The target was an arginine transporter from Alphaproteobacteria, possibly a single domain of it: MKTFAFAAALAVFSVPVIEAHAGPIESACLRSDRPGASRGLCGCIQNAADLTLTRGDQKQAARFFRDPHEAQEVRQSDRRRDAAFWERYRRFGATAEAFCS

The starting binder was a nanobody, numbered sequentially along its chain: DVQLVESGGGLVQPGGSLRLSCAASGFTSLFYMLGWFRQAPGKEREFIGAIVWFLGITYYADSEQGRFTISRDNSKNTLYLQMNSLRPEDTAVYYCAKKKPGALDPTDPENYGYWGQGTLVTVSS

Here is the predicted structure of the unmutated complex.
Amino acid sequence: MKTFAFAAALAVFSVPVIEAHAGPIESACLRSDRPGASRGLCGCIQNAADLTLTRGDQKQAARFFRDPHEAQEVRQSDRRRDAAFWERYRRFGATAEAFCS
Amino acid sequence: DVQLVESGGGLVQPGGSLRLSCAASGFTSLFYMLGWFRQAPGKEREFIGAIVWFLGITYYADSEQGRFTISRDNSKNTLYLQMNSLRPEDTAVYYCAKKKPGALDPTDPENYGYWGQGTLVTVSS
């Protein structure tokens, strides 16, 4: 008679806490201390950013969270790179308002 | 009940500056968009710019040339429009408006469900 040892696979189902690091927009949102800054809302806004902005764009847009003067400088800029960023930034804002409101 | 009340309009000389305020109250959602529009006599309402309130993200009409800045103060529930280098063609009634949820085009006044009464800005020598 062969004895079967069931090794409990419980340790395999301990999900490794590879928490996906919050993206730049979600992190700025959660740190804002604004009423309603929840994981649900901030996650939704980050999803809109992922659809519309590059990773570098998201870092730049996160800074605008605290300093809207930087956004105004980019809007007024004659640089082609800044104009392209501004178009994606506008699409991000519209997408977030449409999906997360 | 949503209320939007503009103030700060008046008479200013060309090249001058004004800051308009829009006091907002009665909102039940924390995530919304407010816009600034203006209407000169005999003309349709013209989009100036908007802000996604919670995020503080602003954007402006393509025709706007960097003279105007939108900002807000969360603690006072107040939206601002800073207007610099004013010209006679900026003479208009200026309106603050709240966009309807889910409508995509923020430049279309038909997508705004609540409007203030307006504040008159006159730019004249």

All structures and binding changes were computed by a model, and none was measured.

Round 1 combined the binder substitutions Thr58Phe in CDR2 and Lys99Arg in CDR3. Thr58 had grazed target Trp86 and Tyr89, while Lys99 had formed a salt bridge with target Glu97. Carrying both, the binder was predicted to bind worse than the starting design, which remained the incumbent. No reliable pose emerged, leaving the loss unexplained.

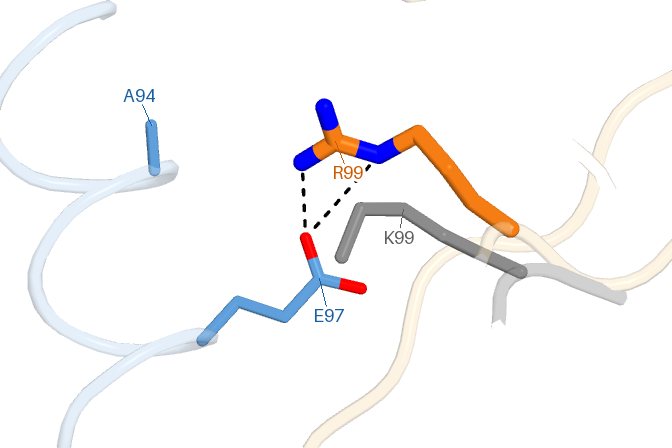
Lys99Arg is shown with the old side chain gray, the new one orange, and target Ala94 and Glu97 blue. Dashes in these pictures mark polar contacts in a single prediction; the text follows the consensus of the predictions, so the two can differ.

Round 2 paired Leu30Tyr in CDR1 with Leu55Met in CDR2. Leu30 had brushed target Pro35 and Gly36, and Leu55 had rested against target Ile45 and Phe65. Following these substitutions, the binder was modelled to bind about as strongly as before, and neither was kept. Tyr30 lay more fully against Pro35 and Gly36, while Met55 shifted to target Phe92 and Ala96, perhaps trading one hydrophobic contact for another.

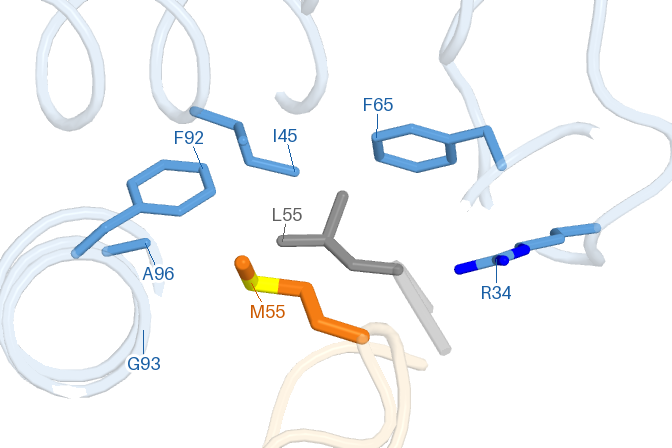
Leu55Met is shown with target Ile45, Phe65, Phe92 and Ala96.

Round 3 introduced Phe31Ile in CDR1 and Leu104Asn in CDR3. Phe31 had nestled among target Leu41, Ile45, Ala96, Glu97, Cys100 and Ser101, whereas Leu104 had only skimmed target Ala94 and Ala98. The variant was expected to bind far more tightly and became the incumbent. Ile31 kept all those partners but Ser101, and Asn104 made no lasting contact. Binder Leu30 gained target Leu41 and binder Val52 gained target Glu97, suggesting that the loops had settled closer, although neither substitution could be credited alone.

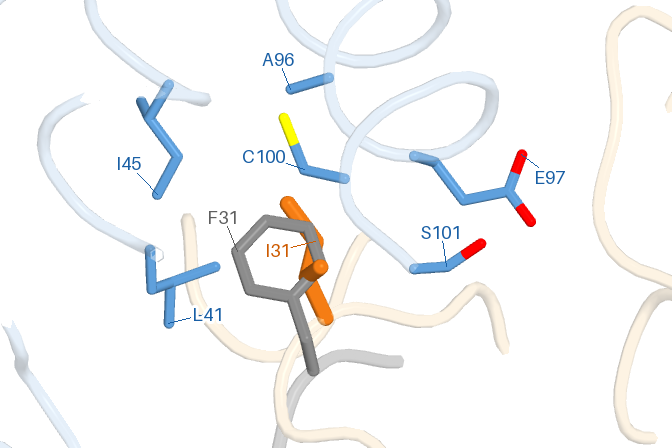
Phe31Ile is shown among target Leu41, Ile45, Ala96 and Cys100.

Round 4 tested Phe54Gln and Tyr59Glu in CDR2. Phe54 had contacted target Cys29, Arg34, Ala37, Leu41 and Ile45, with a backbone hydrogen bond to Arg34. Tyr59 had leaned on target Arg90 and hydrogen-bonded to the target backbone at Arg90 and Ala94. Against the target, the variant was predicted to perform far worse than the incumbent. Gln54 retained only the backbone bond, and Glu59 exchanged the tyrosine's hydrogen bonds for a salt bridge with Arg90. The charge pair apparently could not repay the loss of the aromatic contacts.

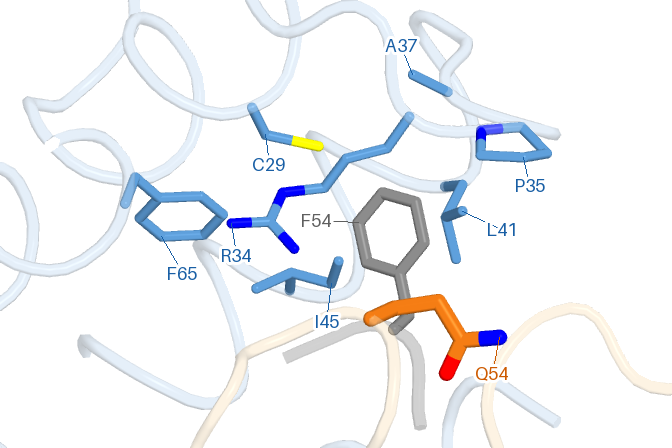
Phe54Gln is shown with target Cys29, Arg34, Ala37, Leu41 and Ile45.

Round 5 made Leu30Arg and Met33Asn in CDR1, where Leu30 had touched target Gly36 and Leu41, and Met33 had lain along target Glu97. Computed binding after these substitutions was much worse than that of the incumbent. The binder could not be placed with confidence, so a penalty for replacing nonpolar contacts with polar groups remained conjecture.

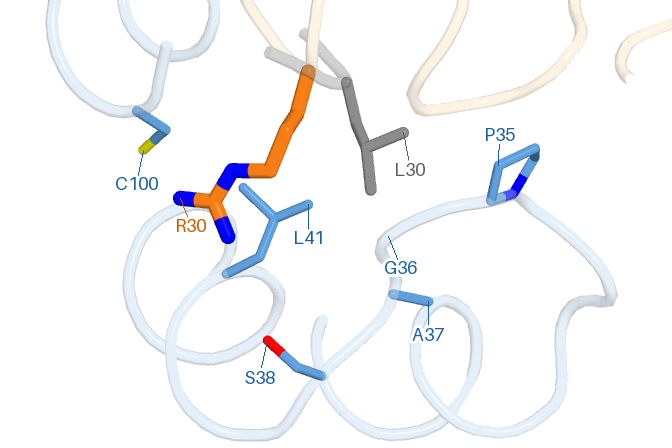
Leu30Arg is shown near target Pro35, Gly36 and Leu41.

Round 6 joined Lys99Arg to Gly102Leu in CDR3. Lys99 had paired with target Glu97, and Gly102 had lightly touched target Glu97 and Ala98. Carrying these substitutions, the binder was predicted to bind far worse than the incumbent. Arg99 preserved the salt bridge and Leu102 met Ala98, so the contacts did not explain the decline. The loop may have needed glycine's conformational freedom.

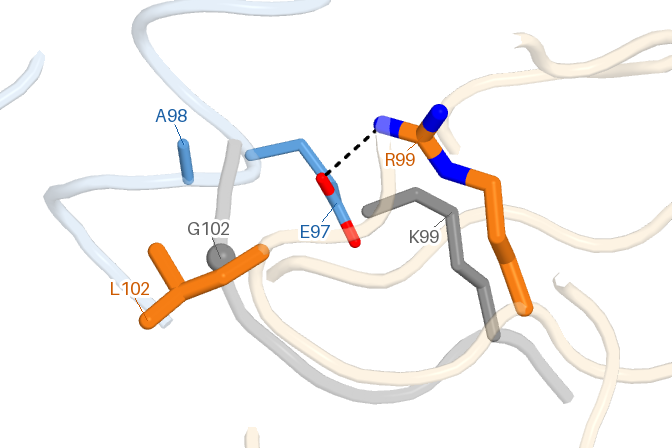
Lys99Arg and Gly102Leu are shown with target Glu97 and Ala98.

Round 7 combined Ile31Leu with Ile57Tyr in CDR2. Ile31 had occupied the patch formed by target Leu41, Ile45, Ala96, Glu97 and Cys100, and Ile57 had abutted target Tyr89, Arg90 and Phe92. Following the substitutions, the binder was modelled to bind much more weakly than the incumbent. Tyrosine may have crowded the target helix, but there was no dependable pose to confirm this.

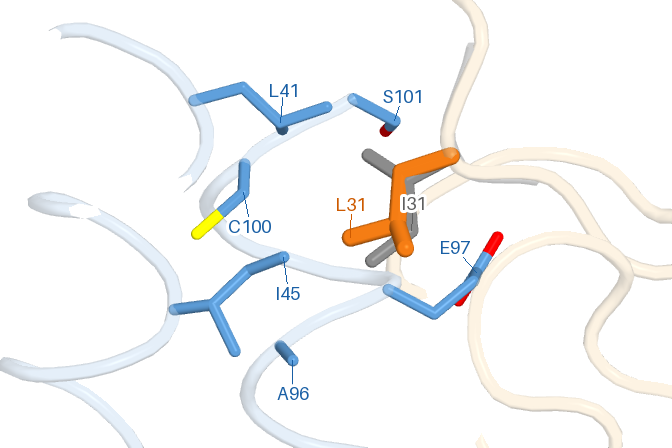
Ile31Leu is shown with target Leu41, Ile45, Ala96 and Cys100.

Round 8 paired Ile31Leu, at the same patch, with Leu55Met. Leu55 had been touching target Ile45, Phe65 and Phe92. The variant was expected to bind far less tightly than the incumbent. Leu31 kept the isoleucine's partners, while Met55 left Ile45 and Phe65 to lie on target Phe92, Gly93 and Ala96. Because Met55 had been tolerated in round 2, leucine's different branching was a plausible cause, though the backgrounds differed.

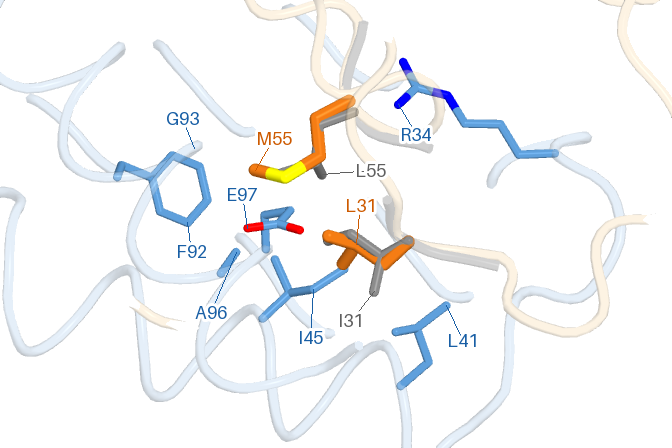
Ile31Leu and Leu55Met are shown with target Leu41, Ile45, Phe92 and Ala96.

Round 9 introduced Ala103Ile and Pro106Tyr in CDR3. Ala103 had just reached target Ala98, and Pro106 had lacked a stable partner. Predicted binding improved as a consequence, and the variant became the incumbent. Ile103 settled against target Phe99, whereas Tyr106 made no persistent contact. Added hydrophobic burial could have accounted for the gain, as could a loop reshaped by the removal of proline.

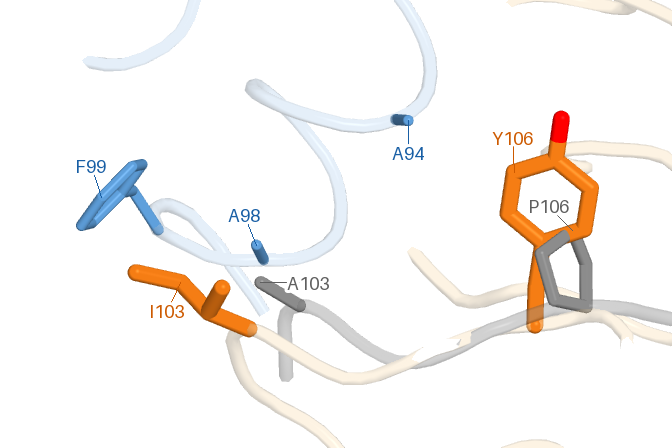
Ala103Ile and Pro106Tyr are shown with target Ala94, Ala98 and Phe99.

Round 10 tested Ile31Thr and Ile57Ser. Ile31 had filled its usual patch, now including target Ser101, and Ile57 had contacted target Tyr89, Arg90 and Phe92. Against the target, the variant was computed to perform far worse than the incumbent. Thr31 offered only a hydrogen bond to the backbone of target Cys100, and Ser57 retained only Tyr89. The smaller, polar side chains probably left hydrophobic surface uncovered.

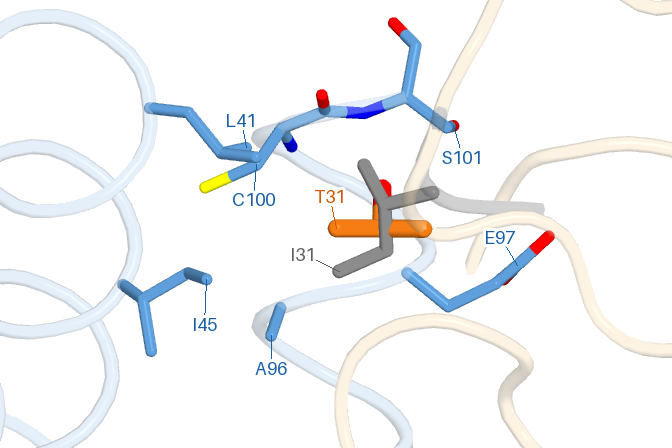
Ile31Thr is shown with target Leu41, Ile45 and Cys100.

Round 11 made Leu30Val and Phe54Ile. Leu30 had touched target Gly36 and Leu41, and Phe54 had spanned target Cys29, Arg34, Ala37, Leu41 and Ile45. Modelled binding after the substitutions was worse than that of the incumbent. Val30 reached only Gly36 and Ile54 only Arg34, without the backbone bond, while binder Ile57 lost target Arg90. Hydrophobicity without sufficient reach seemed inadequate here.

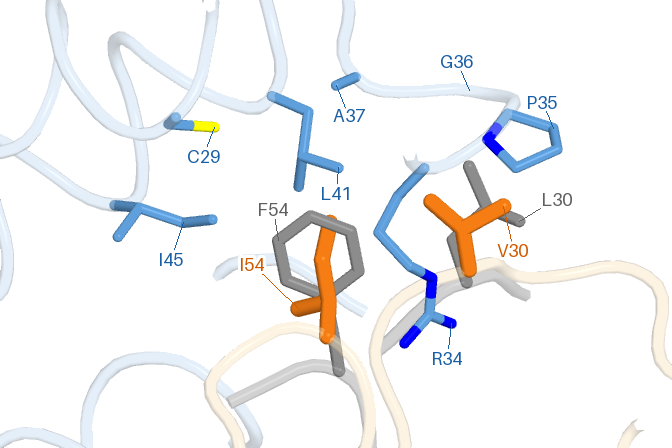
Phe54Ile and Leu30Val are shown with target Arg34, Gly36 and Leu41.

Round 12 combined Tyr32Arg in CDR1 with Phe54Asn. Tyr32 had grazed target Glu97, and Phe54 had held the same loop and helix contacts around target Arg34 and Leu41. Carrying this pair, the binder was predicted to bind far worse than the incumbent. No trustworthy pose was obtained, but the result matched the earlier declines of variants lacking the Phe54 ring.

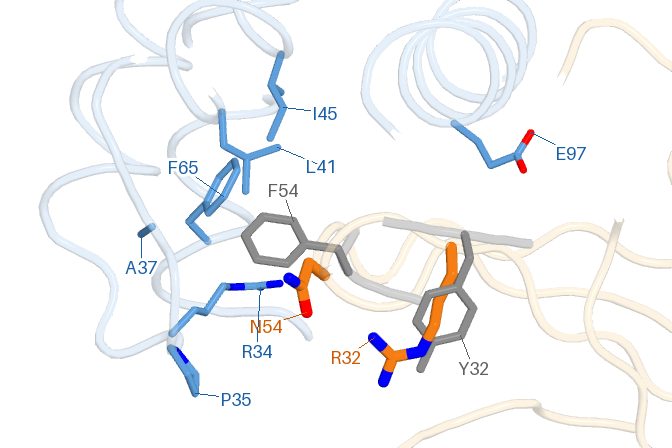
Phe54Asn and Tyr32Arg are shown with target Arg34, Leu41, Ile45 and Glu97.

Round 13 applied Ile31Phe and Asn104Leu, restoring both starting residues. Ile31 had sat in the patch around target Leu41 and Cys100, and Asn104 had made no regular contact. Following the substitutions, the binder was modelled to bind more strongly and became the incumbent. Phe31 kept the same partners, and Leu104 lay against target Thr95 and Ala98. Binder Pro101 reached target Ser101, binder Tyr106 met target Ala94, and binder Gly102 formed a backbone-to-backbone hydrogen bond with Ala98, although Leu30 and Ile103 lost target Leu41 and Phe99, respectively. Since the opposite exchange had helped in round 3, the preference apparently depended on the CDR3 loop as altered in round 9.

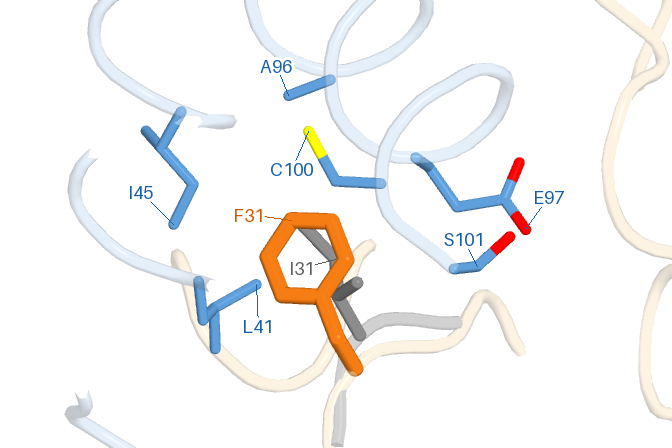
Ile31Phe is shown among target Leu41, Ile45, Cys100 and Ser101.

Round 14 tested Tyr32Lys and Gly102Ile. Tyr32 had been in marginal contact with target Glu97, and Gly102 had bonded to the backbone of target Ala98. The variant was expected to bind less tightly than the incumbent. Both contacts persisted, with no salt bridge from Lys32, but binder Pro101 lost target Ser101. A branched residue in place of glycine may have distorted the loop.

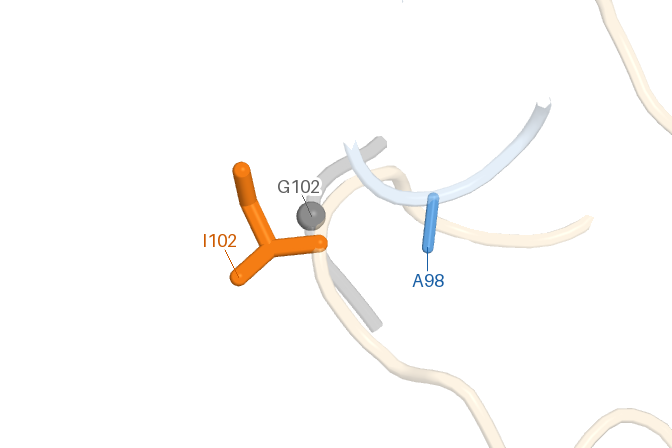
Gly102Ile is shown beside target Ala98.

Round 15 introduced Met33His and Pro101Tyr, replacing residues that had rested on target Glu97 and Ser101, respectively. The predicted consequence was a large loss of binding relative to the incumbent. The pose was too uncertain to show whether either aromatic ring had crowded the interface.

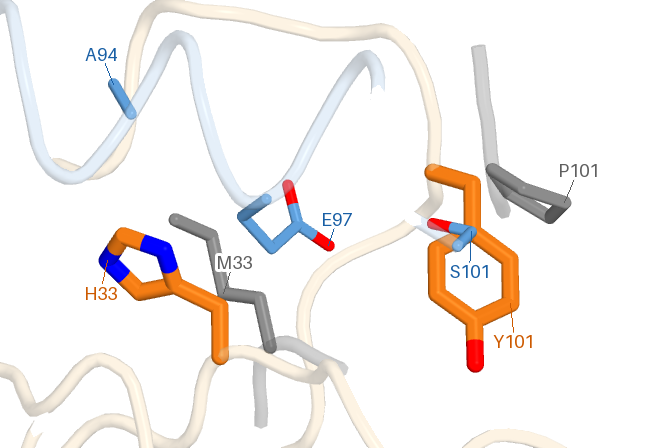
Pro101Tyr and Met33His are shown with target Ala94, Glu97 and Ser101.

Round 16 made Tyr32Asn and Tyr106Asn. Tyr32 had brushed target Glu97, and Tyr106 had covered target Ala94. Against the target, the variant was computed to perform far worse than the incumbent. Asn32 still brushed Glu97, but Asn106 found no stable partner. Uncovering Ala94 probably contributed, though either tyrosine might also have supported its own loop.

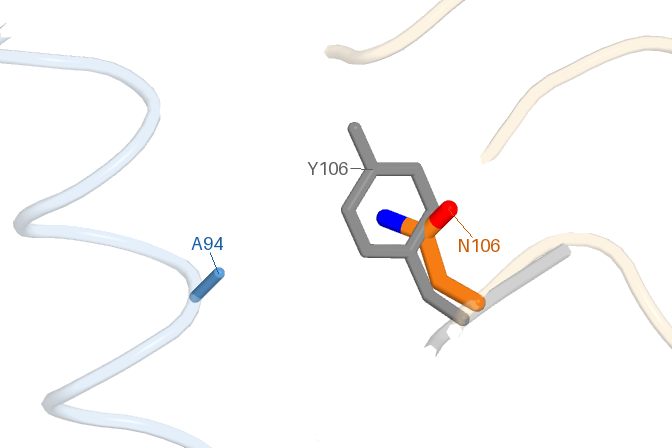
Tyr106Asn is shown beside target Ala94.

Round 17 paired Phe31Ile with Val52Ala in CDR2. Phe31 had filled the patch around target Leu41 and Cys100, and Val52 had pressed against target Glu97. Predicted binding after the substitutions was worse than that of the incumbent. Ile31 retained every partner, but Ala52 merely skimmed target Gly93. Binder Phe54 and Ile57 lost target Ala37 and Phe92, respectively, suggesting a looser CDR2. This seemed to outweigh binder Leu104 gaining target Phe99 and framework Arg72 parting from the like-charged target Arg34.

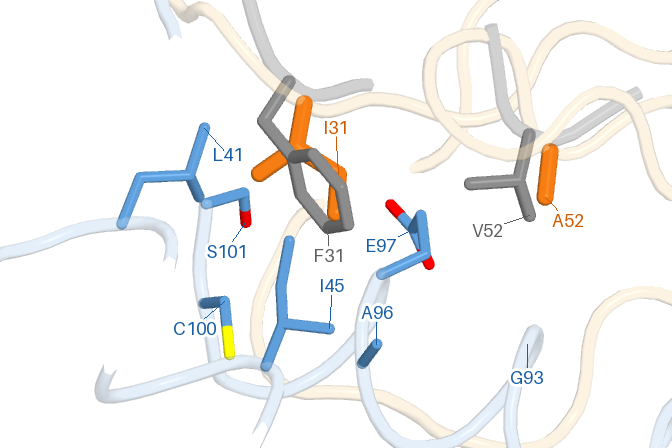
Phe31Ile and Val52Ala are shown with target Leu41, Gly93, Glu97 and Cys100.

Round 18 combined Ile57Pro and Leu104Tyr. Ile57 had contacted target Tyr89, Arg90 and Phe92, and Leu104 had touched target Thr95 and Ala98. Carrying both, the binder was predicted to bind far worse than the incumbent. Without a reliable pose, backbone strain from proline and crowding by tyrosine remained only possibilities.

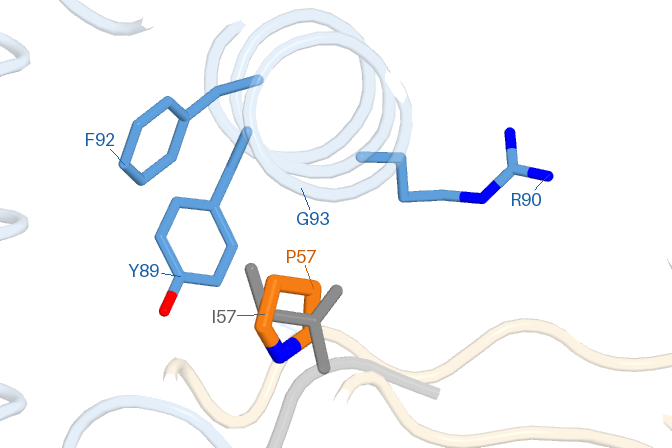
Ile57Pro is shown with target Tyr89, Arg90 and Phe92.

The best design was that of round 13, which differed from the start only by Ala103Ile and Pro106Tyr. It had a confidently modelled interface and was predicted to bind far better than the start: DVQLVESGGGLVQPGGSLRLSCAASGFTSLFYMLGWFRQAPGKEREFIGAIVWFLGITYYADSEQGRFTISRDNSKNTLYLQMNSLRPEDTAVYYCAKKKPGILDYTDPENYGYWGQGTLVTVSS

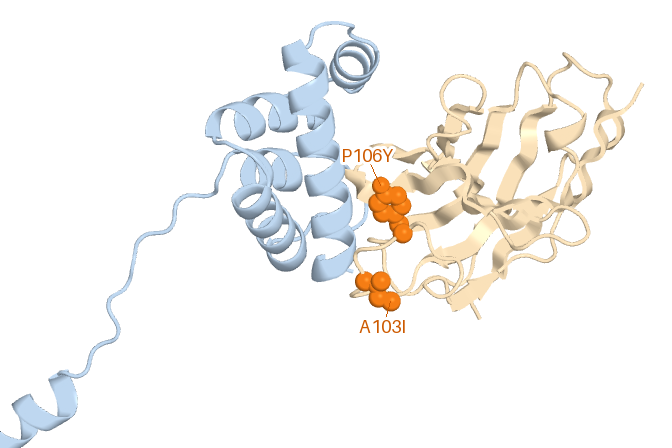
The whole complex is shown with the target pale blue, the binder pale orange, and side chains differing from the start as orange spheres.

Overall, the predictions favored a largely hydrophobic binding surface, although paired substitutions left individual contributions uncertain. They favored aromatic Phe54 between target Arg34 and the helix bearing Leu41 and Ile45, and phenylalanine or isoleucine at binder position 31, depending on CDR3. Nonpolar Leu30, Met33, Val52, Leu55 and Ile57 surrounded this core, while Leu104 and Tyr106 covered target Ala94, Thr95 and Ala98. Polar anchoring came from Tyr59 and Gly102 bonding to the target backbone and from Lys99 pairing with target Glu97. The predictions disfavored variants with shorter or polar residues at binder positions 54 and 57, leucine or threonine at 31, added bulk at 101 or 102, or arginine at 99.